Variants of an antibody Fv designed against a Roadblock/LAMTOR2 domain-containing protein

The starting design was an antibody Fv that could not be placed reliably on its target, a Roadblock/LAMTOR2 domain-containing protein from Methanomicrobia. All structures and binding effects described here were computed, and none was measured.

Target sequence: MSEKECNLSLDELLKFDGVMAAGIFSPDGKLVEYKSKTEMPKVMAVMTAKFCGAVNMMFDALASAYTELYKMNWVPQNNWMYSGGDWIVMISGTRGVFVEKSKADIEKILKGLGMC

Starting design: VH: QVQLVESGGGVVRPGRSLRLSCAASGFYFFERGMNWVRQAPGKGLEWVAYISYNGLLKYYRDSVKGRFTISRDDSKNTLYLQMNSLRTEDTAVYYCARVKNVRSSIFSVFEVMDVWGLGTTVTVSS VL: DIVMTQSPLSLSVTPGEPASISCRSSQSVQTPGGNNLLDWYLQKPGHSPQLLIYLASNRFYGVPDRFSGSGSGTEYTLKISRVEAEDVGVYYCMQSLQASLTFGQGTKLEIK

The two are predicted to dock like this:
């Protein structure tokens, strides 16, 4: 019922099994902060932030349309994931993680990304 | 720590304009939606306007639509409320309030107002 | 707009005794998934509001466990099991089902 788990720091996100990198990006897709257990190049983190920002903008357009047309109150939803190869990219709002598929507890990670 | 400080209130005549500011510190401002909520003297709370974290969604109470504009400048960590064509019934203390996401489940996310500023007073009188 | 009606509008309580505040909405504020989009705020004298209860029954971080919320649909209740001096202020319910967020009129809690 009452949850003590808040929007976790990047260090705390990295403690979840399977989480190999965590980051924060601006709404326009600029990398603000990232941390990685692996040697992830900064250029890859910057590129990933751009894609995440663009994807969020597309989902915000959909949310706006549904909210205006059907009063669905889809703000502020930007929770999504993409499964590619052995990895998952998981996003909540302006934060995201790279996760190894075989080790991931999806529910715990989503809570850590944006739930208190 | 986390702080919201409103400014820009004052005494003005009906029909005039004011711009309120809300300076944010202690958190990533760009991650959070924001609200303006007002309170007329001796009265209860009244929601005024909402802006999403990225500024793309803006909602207003019916009585201020077309007169008030909510906006944000993430480079300055500042929320704004432009109030045009002010009326005596707009007299109130204006609070900014930060949005927080709360969950009832992994996929059920809702918004509450977790941090409120100190308020700035707007008085509209002849 | 969804109208939120609180009762009583004023409440005077002896310290250590319980208090109960009702909030009724003009239409259900429950989502199809069963979530009650009803929050409680407290405004202490001279202060800005603070969140107490979200989604009808969840205490916000740092809120004492003597506060509890319940209800569903159109009827909601905030209870304080043992009122303390620091609980003085005005309590507001608020619905967030519809984008025009609406508050109740407020219930002023005083110590006898």

Heavy- and light-chain residues carry the prefixes H: and L:, and residues without a prefix belong to the target. Numbering is sequential along each chain. Each round was compared with the best design up to that point, the incumbent.

Round 1. H:Y28I, in CDR-H1, left the ranking essentially unchanged. Neither the aromatic nor the branched aliphatic side chain gave a dependable pose, so contacts could not be compared. The starting design remained the incumbent.

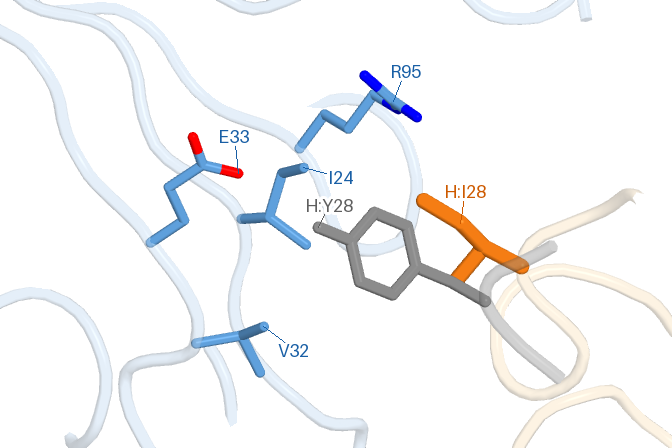
H:Y28I, with the old side chain in gray, the new one in orange, and target Ile24, Val32, Glu33 and Arg95 in blue. These views use one predicted model apiece and draw its polar contacts as dashes; the text follows the consensus of the predictions, so the two can differ.

Round 2. H:E31W, also in CDR-H1, was computed to be unfavorable and was dropped. It exchanged a negative charge for a bulky indole, but with both poses uncertain, no particular contact could explain the result.

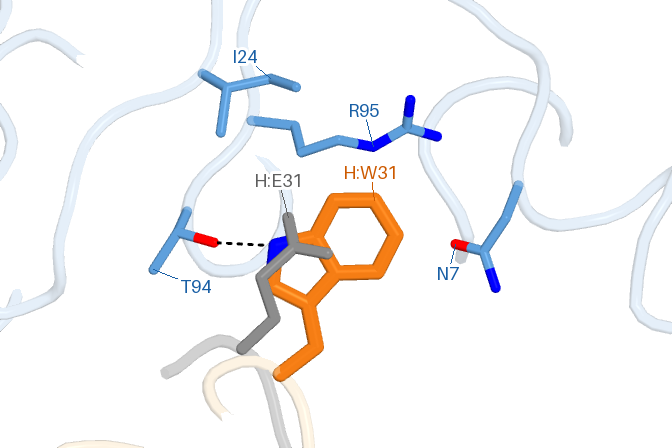
H:E31W with target Asn7, Ile24, Thr94 and Arg95.

Round 3. H:R103Y, in CDR-H3, was predicted to bind more tightly and became the incumbent. The Fv now took a defined position, in which H:Tyr103 hydrogen-bonded to Asn79 and lay against Met115 and Cys116. These sulfur-containing residues at the target's C-terminus probably suited an aromatic ring better than a flexible, charged arginine.

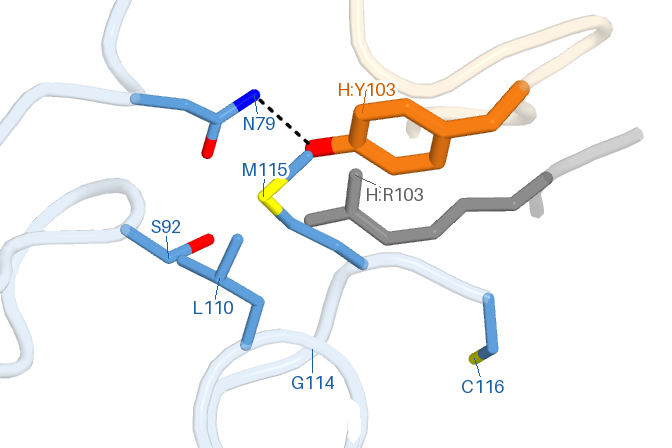
H:R103Y with target residues including Asn79, Met115 and Cys116.

Round 4. H:L56F, in CDR-H2, ranked level with the incumbent and was not kept. The leucine had only grazed Asp60, whereas the phenylalanine rested on helical Asp60 and Ala61. Covering a partly charged surface with a larger hydrophobic group apparently offered little.

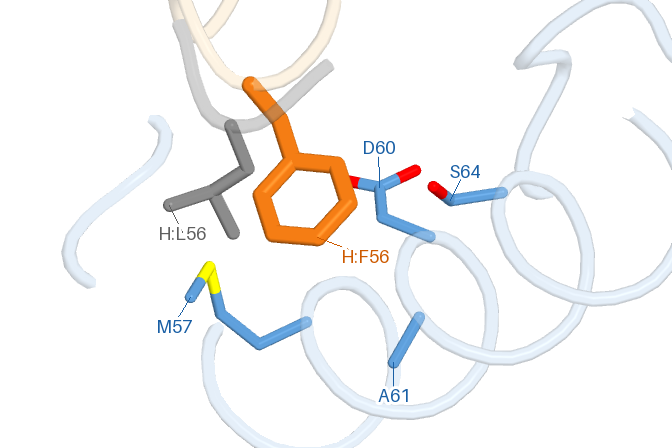
H:L56F with target Met57, Asp60, Ala61 and Ser64.

Round 5. H:S104P + L:Q98H made no appreciable difference to the prediction, and the incumbent stood. Neither serine nor proline at this CDR-H3 position held a consistent target contact. In CDR-L3, L:His98 gained a hydrogen bond to the Lys71 backbone, without net benefit to the pair.

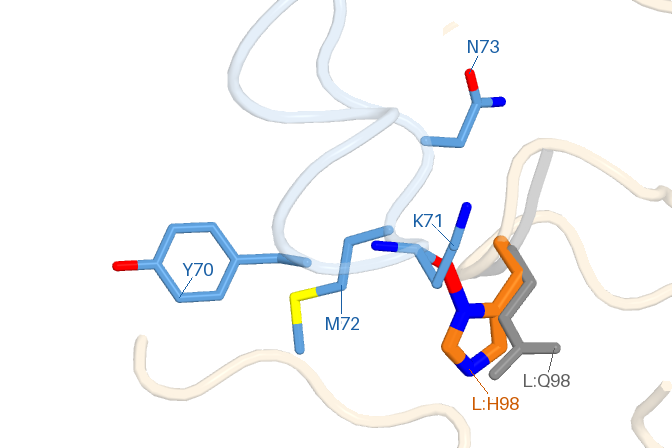
L:Q98H with target Tyr70, Lys71, Met72 and Asn73.

Round 6. H:N54S, in CDR-H2, came out ahead in the prediction and was carried forward. The asparagine had touched Pro27 and hydrogen-bonded to Asp60. Serine kept only the hydrogen bond, while nearby H:Leu56 gained contact with Met57. A shorter donor may have let the loop settle more comfortably against the helix while still satisfying the carboxylate.

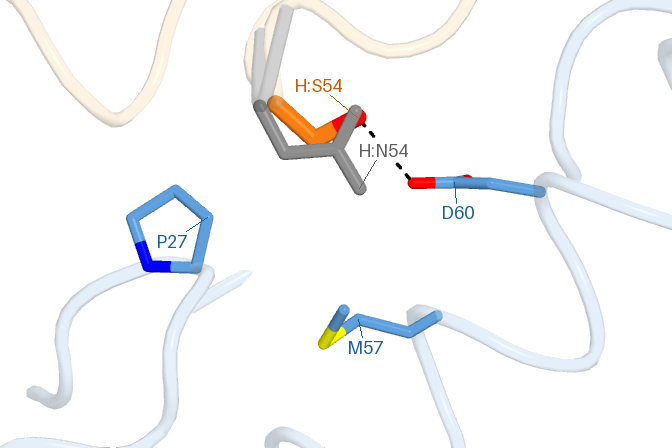
H:N54S with target Pro27, Met57 and Asp60.

Round 7. H:E31Y + H:F110L was expected to be a much weaker binder and was rejected. In the incumbent, H:Glu31 lay against Thr94 and Arg95, forming a hydrogen bond with the first and a salt bridge with the second, while H:Phe110 in CDR-H3 scarcely reached Val75. The double mutant had no reliable pose. Loss of the charge pair seemed the likelier cause, consistent with round 2, although this round did not separate the mutations.

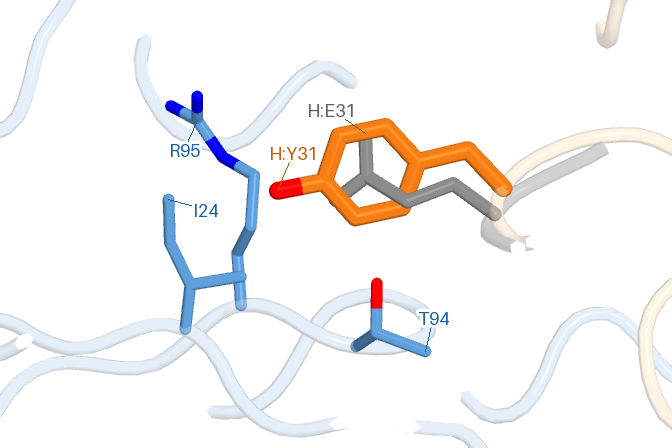
H:E31Y with target Ile24, Thr94 and Arg95.

Round 8. H:F30V, in CDR-H1, ranked far lower and was discarded. The phenyl ring had nestled among Ile24, Ser26, Pro27, Val32 and Thr94, and with valine the placement of the Fv became uncertain. The short, branched side chain presumably could not fill this largely nonpolar site, suggesting that the ring served as an anchor.

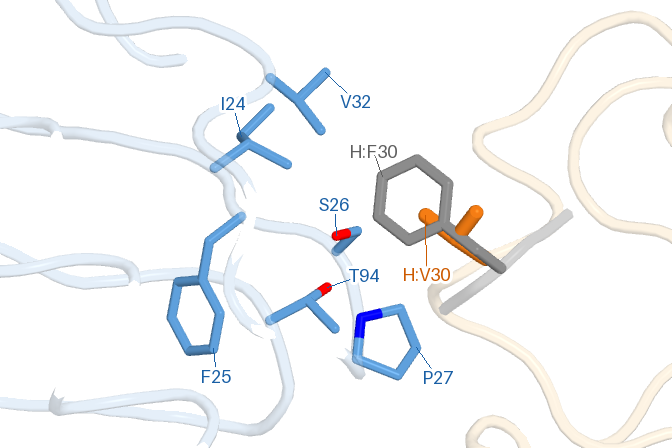
H:F30V with target Ile24, Phe25, Ser26, Pro27, Val32 and Thr94.

Round 9. L:L97Y, in CDR-L3, was computed to be favorable and gave the next incumbent. Whereas leucine had just brushed Asn73, tyrosine packed against Met72 and formed a main-chain hydrogen bond with the Asn73 backbone. L:Pro32 also reached Met72. The ring's contact with methionine may have helped align the two backbones, outweighing the loss of the H:Tyr53 hydrogen bond to Asn78 and of packing by H:Tyr59 on Thr67 and H:Val109 on Gln77.

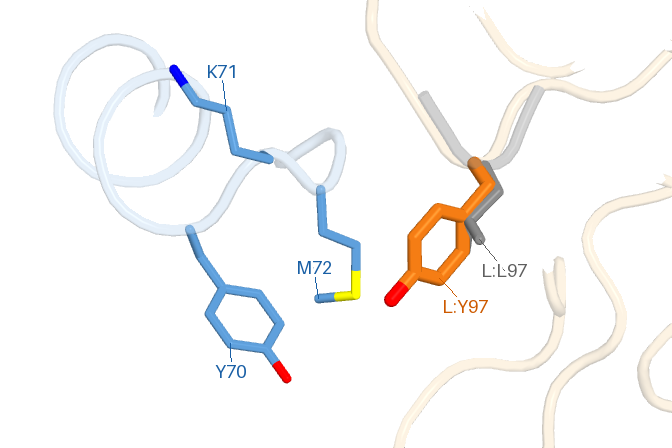
L:L97Y with target Tyr70, Lys71 and Met72.

Round 10. H:F110L alone was neutral in the prediction and was not adopted. Both side chains made only marginal contact with Val75. Elsewhere, H:Tyr59 regained Thr67, and H:Ile106 lost contact with Glu107 and Leu110. This tolerance pointed to H:E31Y as the damaging mutation in round 7, although the incumbent had since changed.

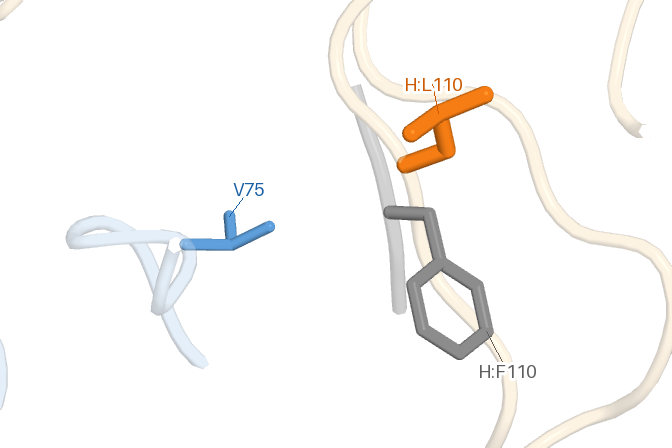
H:F110L with target Val75.

Round 11. H:Y103M + L:T31G was predicted to bind more weakly, so the incumbent was retained. H:Tyr103 had rested on Met115 and Cys116, whereas methionine met Lys111 and Met115. In CDR-L1, glycine gave up the threonine's contact with Met72. Restored contacts of H:Tyr53 with Asn78 and H:Val109 with Gln77 did not compensate. The loss of the rigid ring, of the threonine side chain, or of both could have been responsible.

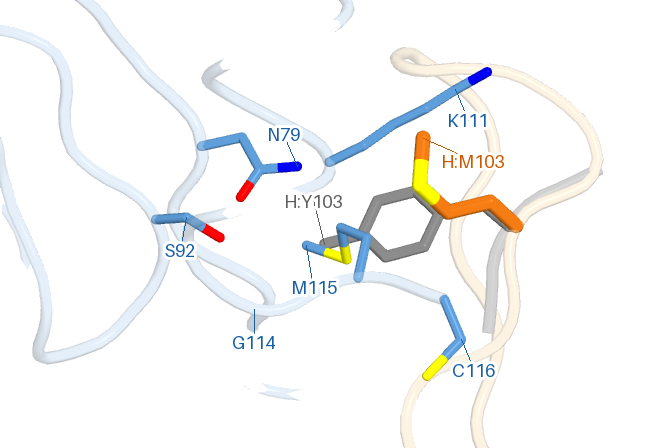
H:Y103M with target residues including Lys111, Met115 and Cys116.

Round 12. H:Y53N + H:L57R, both in CDR-H2, was expected to be a stronger binder and replaced the incumbent. H:Arg57 preserved the leucine's packing against Asp60, Ser64 and Pro76 and added a salt bridge to Asp60. H:Tyr53 had contacted Pro27, Asp60, Gln77 and Thr94, with a hydrogen bond to Asp60, but asparagine only skimmed Pro27 and Thr94. Elsewhere, H:Asn101 and H:Tyr103 gained hydrogen bonds to Asn78 and H:Tyr59 met Thr67, while H:Phe30 lost Thr94 and L:Pro32 lost Met72. The new charge pair, or room freed by the smaller residue, might have explained the gain, but neither mutation was tested alone.

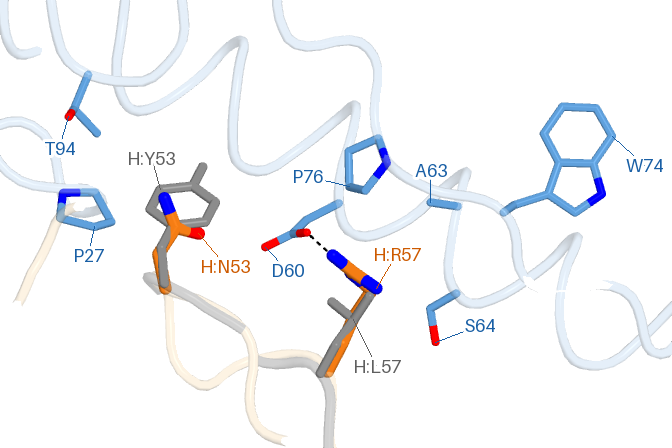
H:Y53N + H:L57R with target residues including Pro27, Asp60, Ser64, Pro76 and Thr94.

Round 13. L:A99I, in CDR-L3, ranked about the same and was set aside. Alanine had lain at the fringe of Thr67 and Asn73, whereas isoleucine packed against Asn73 and made a backbone-to-backbone hydrogen bond with Lys71. L:Ser96 added a backbone hydrogen bond to Asn73 and H:Arg57 reached Ala63, but H:Ile106 lost Glu107. The contacts did not make clear why these additions brought no advantage.

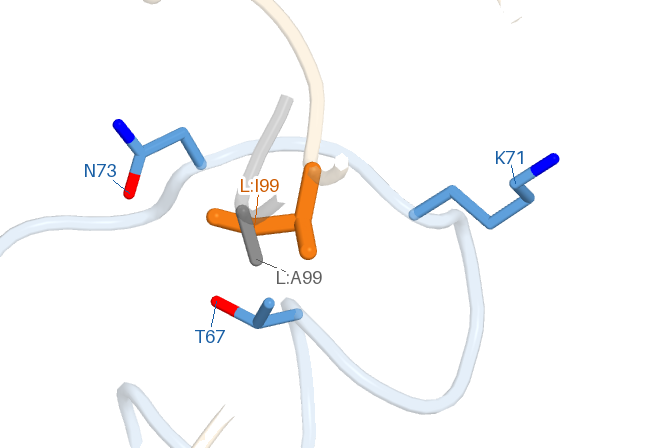
L:A99I with target Thr67, Lys71 and Asn73.

Round 14. H:I106T, in CDR-H3, came out behind in the prediction and was rejected. Isoleucine had packed against Glu107, Leu110 and Met115 and made a backbone hydrogen bond to Asn79. Threonine held no lasting contact, and the hydrogen bonds from H:Asn101 and H:Tyr103 to Asn78 also disappeared. The smaller, polar residue probably failed to seat the loop on this hydrophobic patch, despite new contacts of H:Phe107 with Lys111 and Met115 and of H:Leu56 with Asp60.

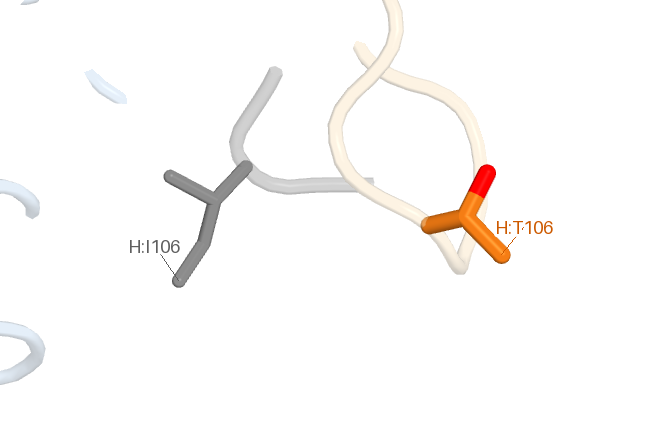
H:I106T, with the old binder laid onto the new pose and no target residue near enough to be drawn.

Round 15. L:Q98Y left predicted binding about where it was and was not retained. Glutamine had lightly touched Lys71 and Asn73. Tyrosine leaned on Lys71, and L:Ser96 gained a backbone hydrogen bond to Asn73. Packing against a flexible lysine may have been worth little.

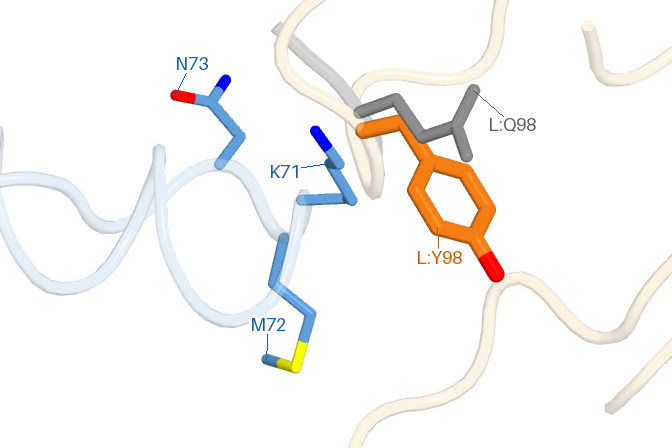
L:Q98Y with target Lys71, Met72 and Asn73.

Round 16. L:Q98W was computed to be neutral, leaving the incumbent in place. The indole lay against Met72, L:Ser96 and L:Ala99 gained backbone hydrogen bonds to Asn73 and Lys71 respectively, and H:Arg57 touched Ala63. Together with the histidine and tyrosine variants, this suggested a permissive position that could reach the target without contributing much.

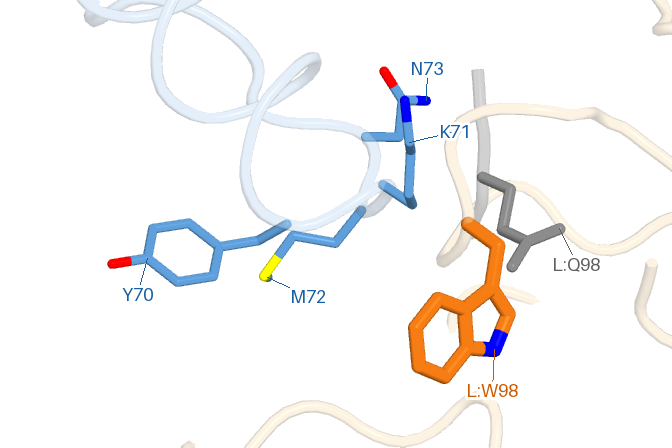
L:Q98W with target Tyr70, Lys71, Met72 and Asn73.

Round 17. H:L56D ranked on a par with the incumbent and was not carried forward. Leucine had only glancing contact with Met57 and Asp60 in this background. Aspartate placed a like charge beside Asp60, the H:Arg57 salt bridge was lost, and H:Ile106 left Glu107. The contacts did not explain the absence of a penalty, which cautioned against crediting round 12 to the salt bridge alone.

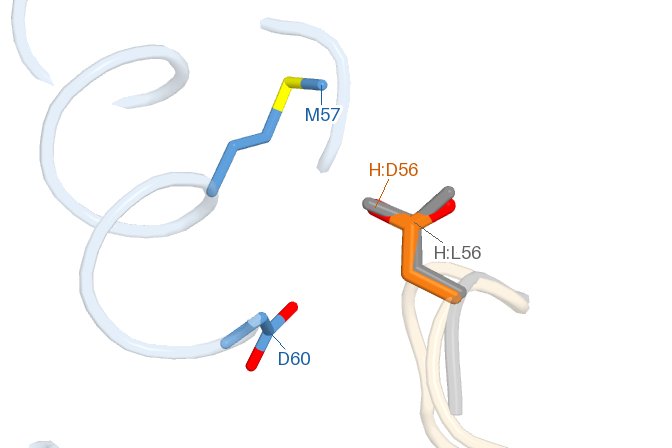
H:L56D with target Met57 and Asp60.

The best design overall was the incumbent from round 12, carrying H:Y53N + H:N54S + H:L57R + H:R103Y + L:L97Y. It ranked far higher than the starting design, and its interface was predicted with confidence.

Final design: VH: QVQLVESGGGVVRPGRSLRLSCAASGFYFFERGMNWVRQAPGKGLEWVAYISNSGLRKYYRDSVKGRFTISRDDSKNTLYLQMNSLRTEDTAVYYCARVKNVYSSIFSVFEVMDVWGLGTTVTVSS VL: DIVMTQSPLSLSVTPGEPASISCRSSQSVQTPGGNNLLDWYLQKPGHSPQLLIYLASNRFYGVPDRFSGSGSGTEYTLKISRVEAEDVGVYYCMQSYQASLTFGQGTKLEIK

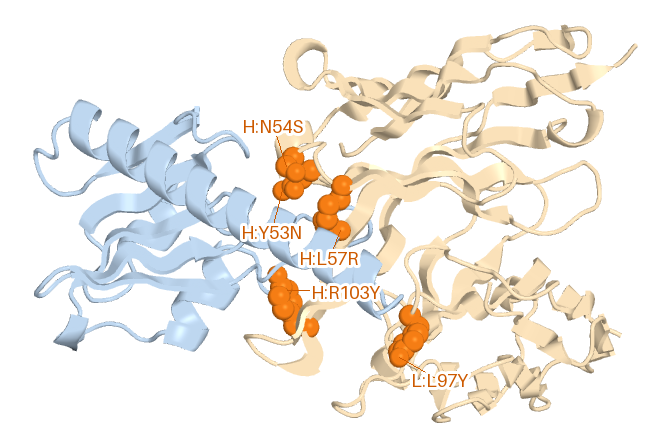
The final complex, with the target in pale blue, the binder in pale orange, and side chains that differ from the start as orange spheres.

The predictions favored nonpolar packing at three sites: a large ring at H:Phe30 against Ile24, Pro27 and Val32; an aromatic H:Tyr103 and an aliphatic H:Ile106 around Met115; and an aromatic L:Tyr97 on Met72. They also favored an acid at H:Glu31 facing Arg95 and a small hydrogen-bond donor at H:Ser54 facing Asp60. Nearby, the compact H:Asn53 and the long, basic H:Arg57 were favored as a pair. The modelled interface further included H:Tyr28 on Ile24 and Glu33, H:Tyr59 on Thr67, and H:Asn101, H:Phe107, H:Val109 and H:Glu111 along the loop from Val75 to Asn78, although preferences at these positions were not established.

The predictions argued against shrinking H:Phe30, making H:Ile106 small and polar, or replacing H:Glu31 with an aromatic residue. Extra bulk at H:Leu56, L:Gln98 or L:Ala99 added contacts without improving predicted binding.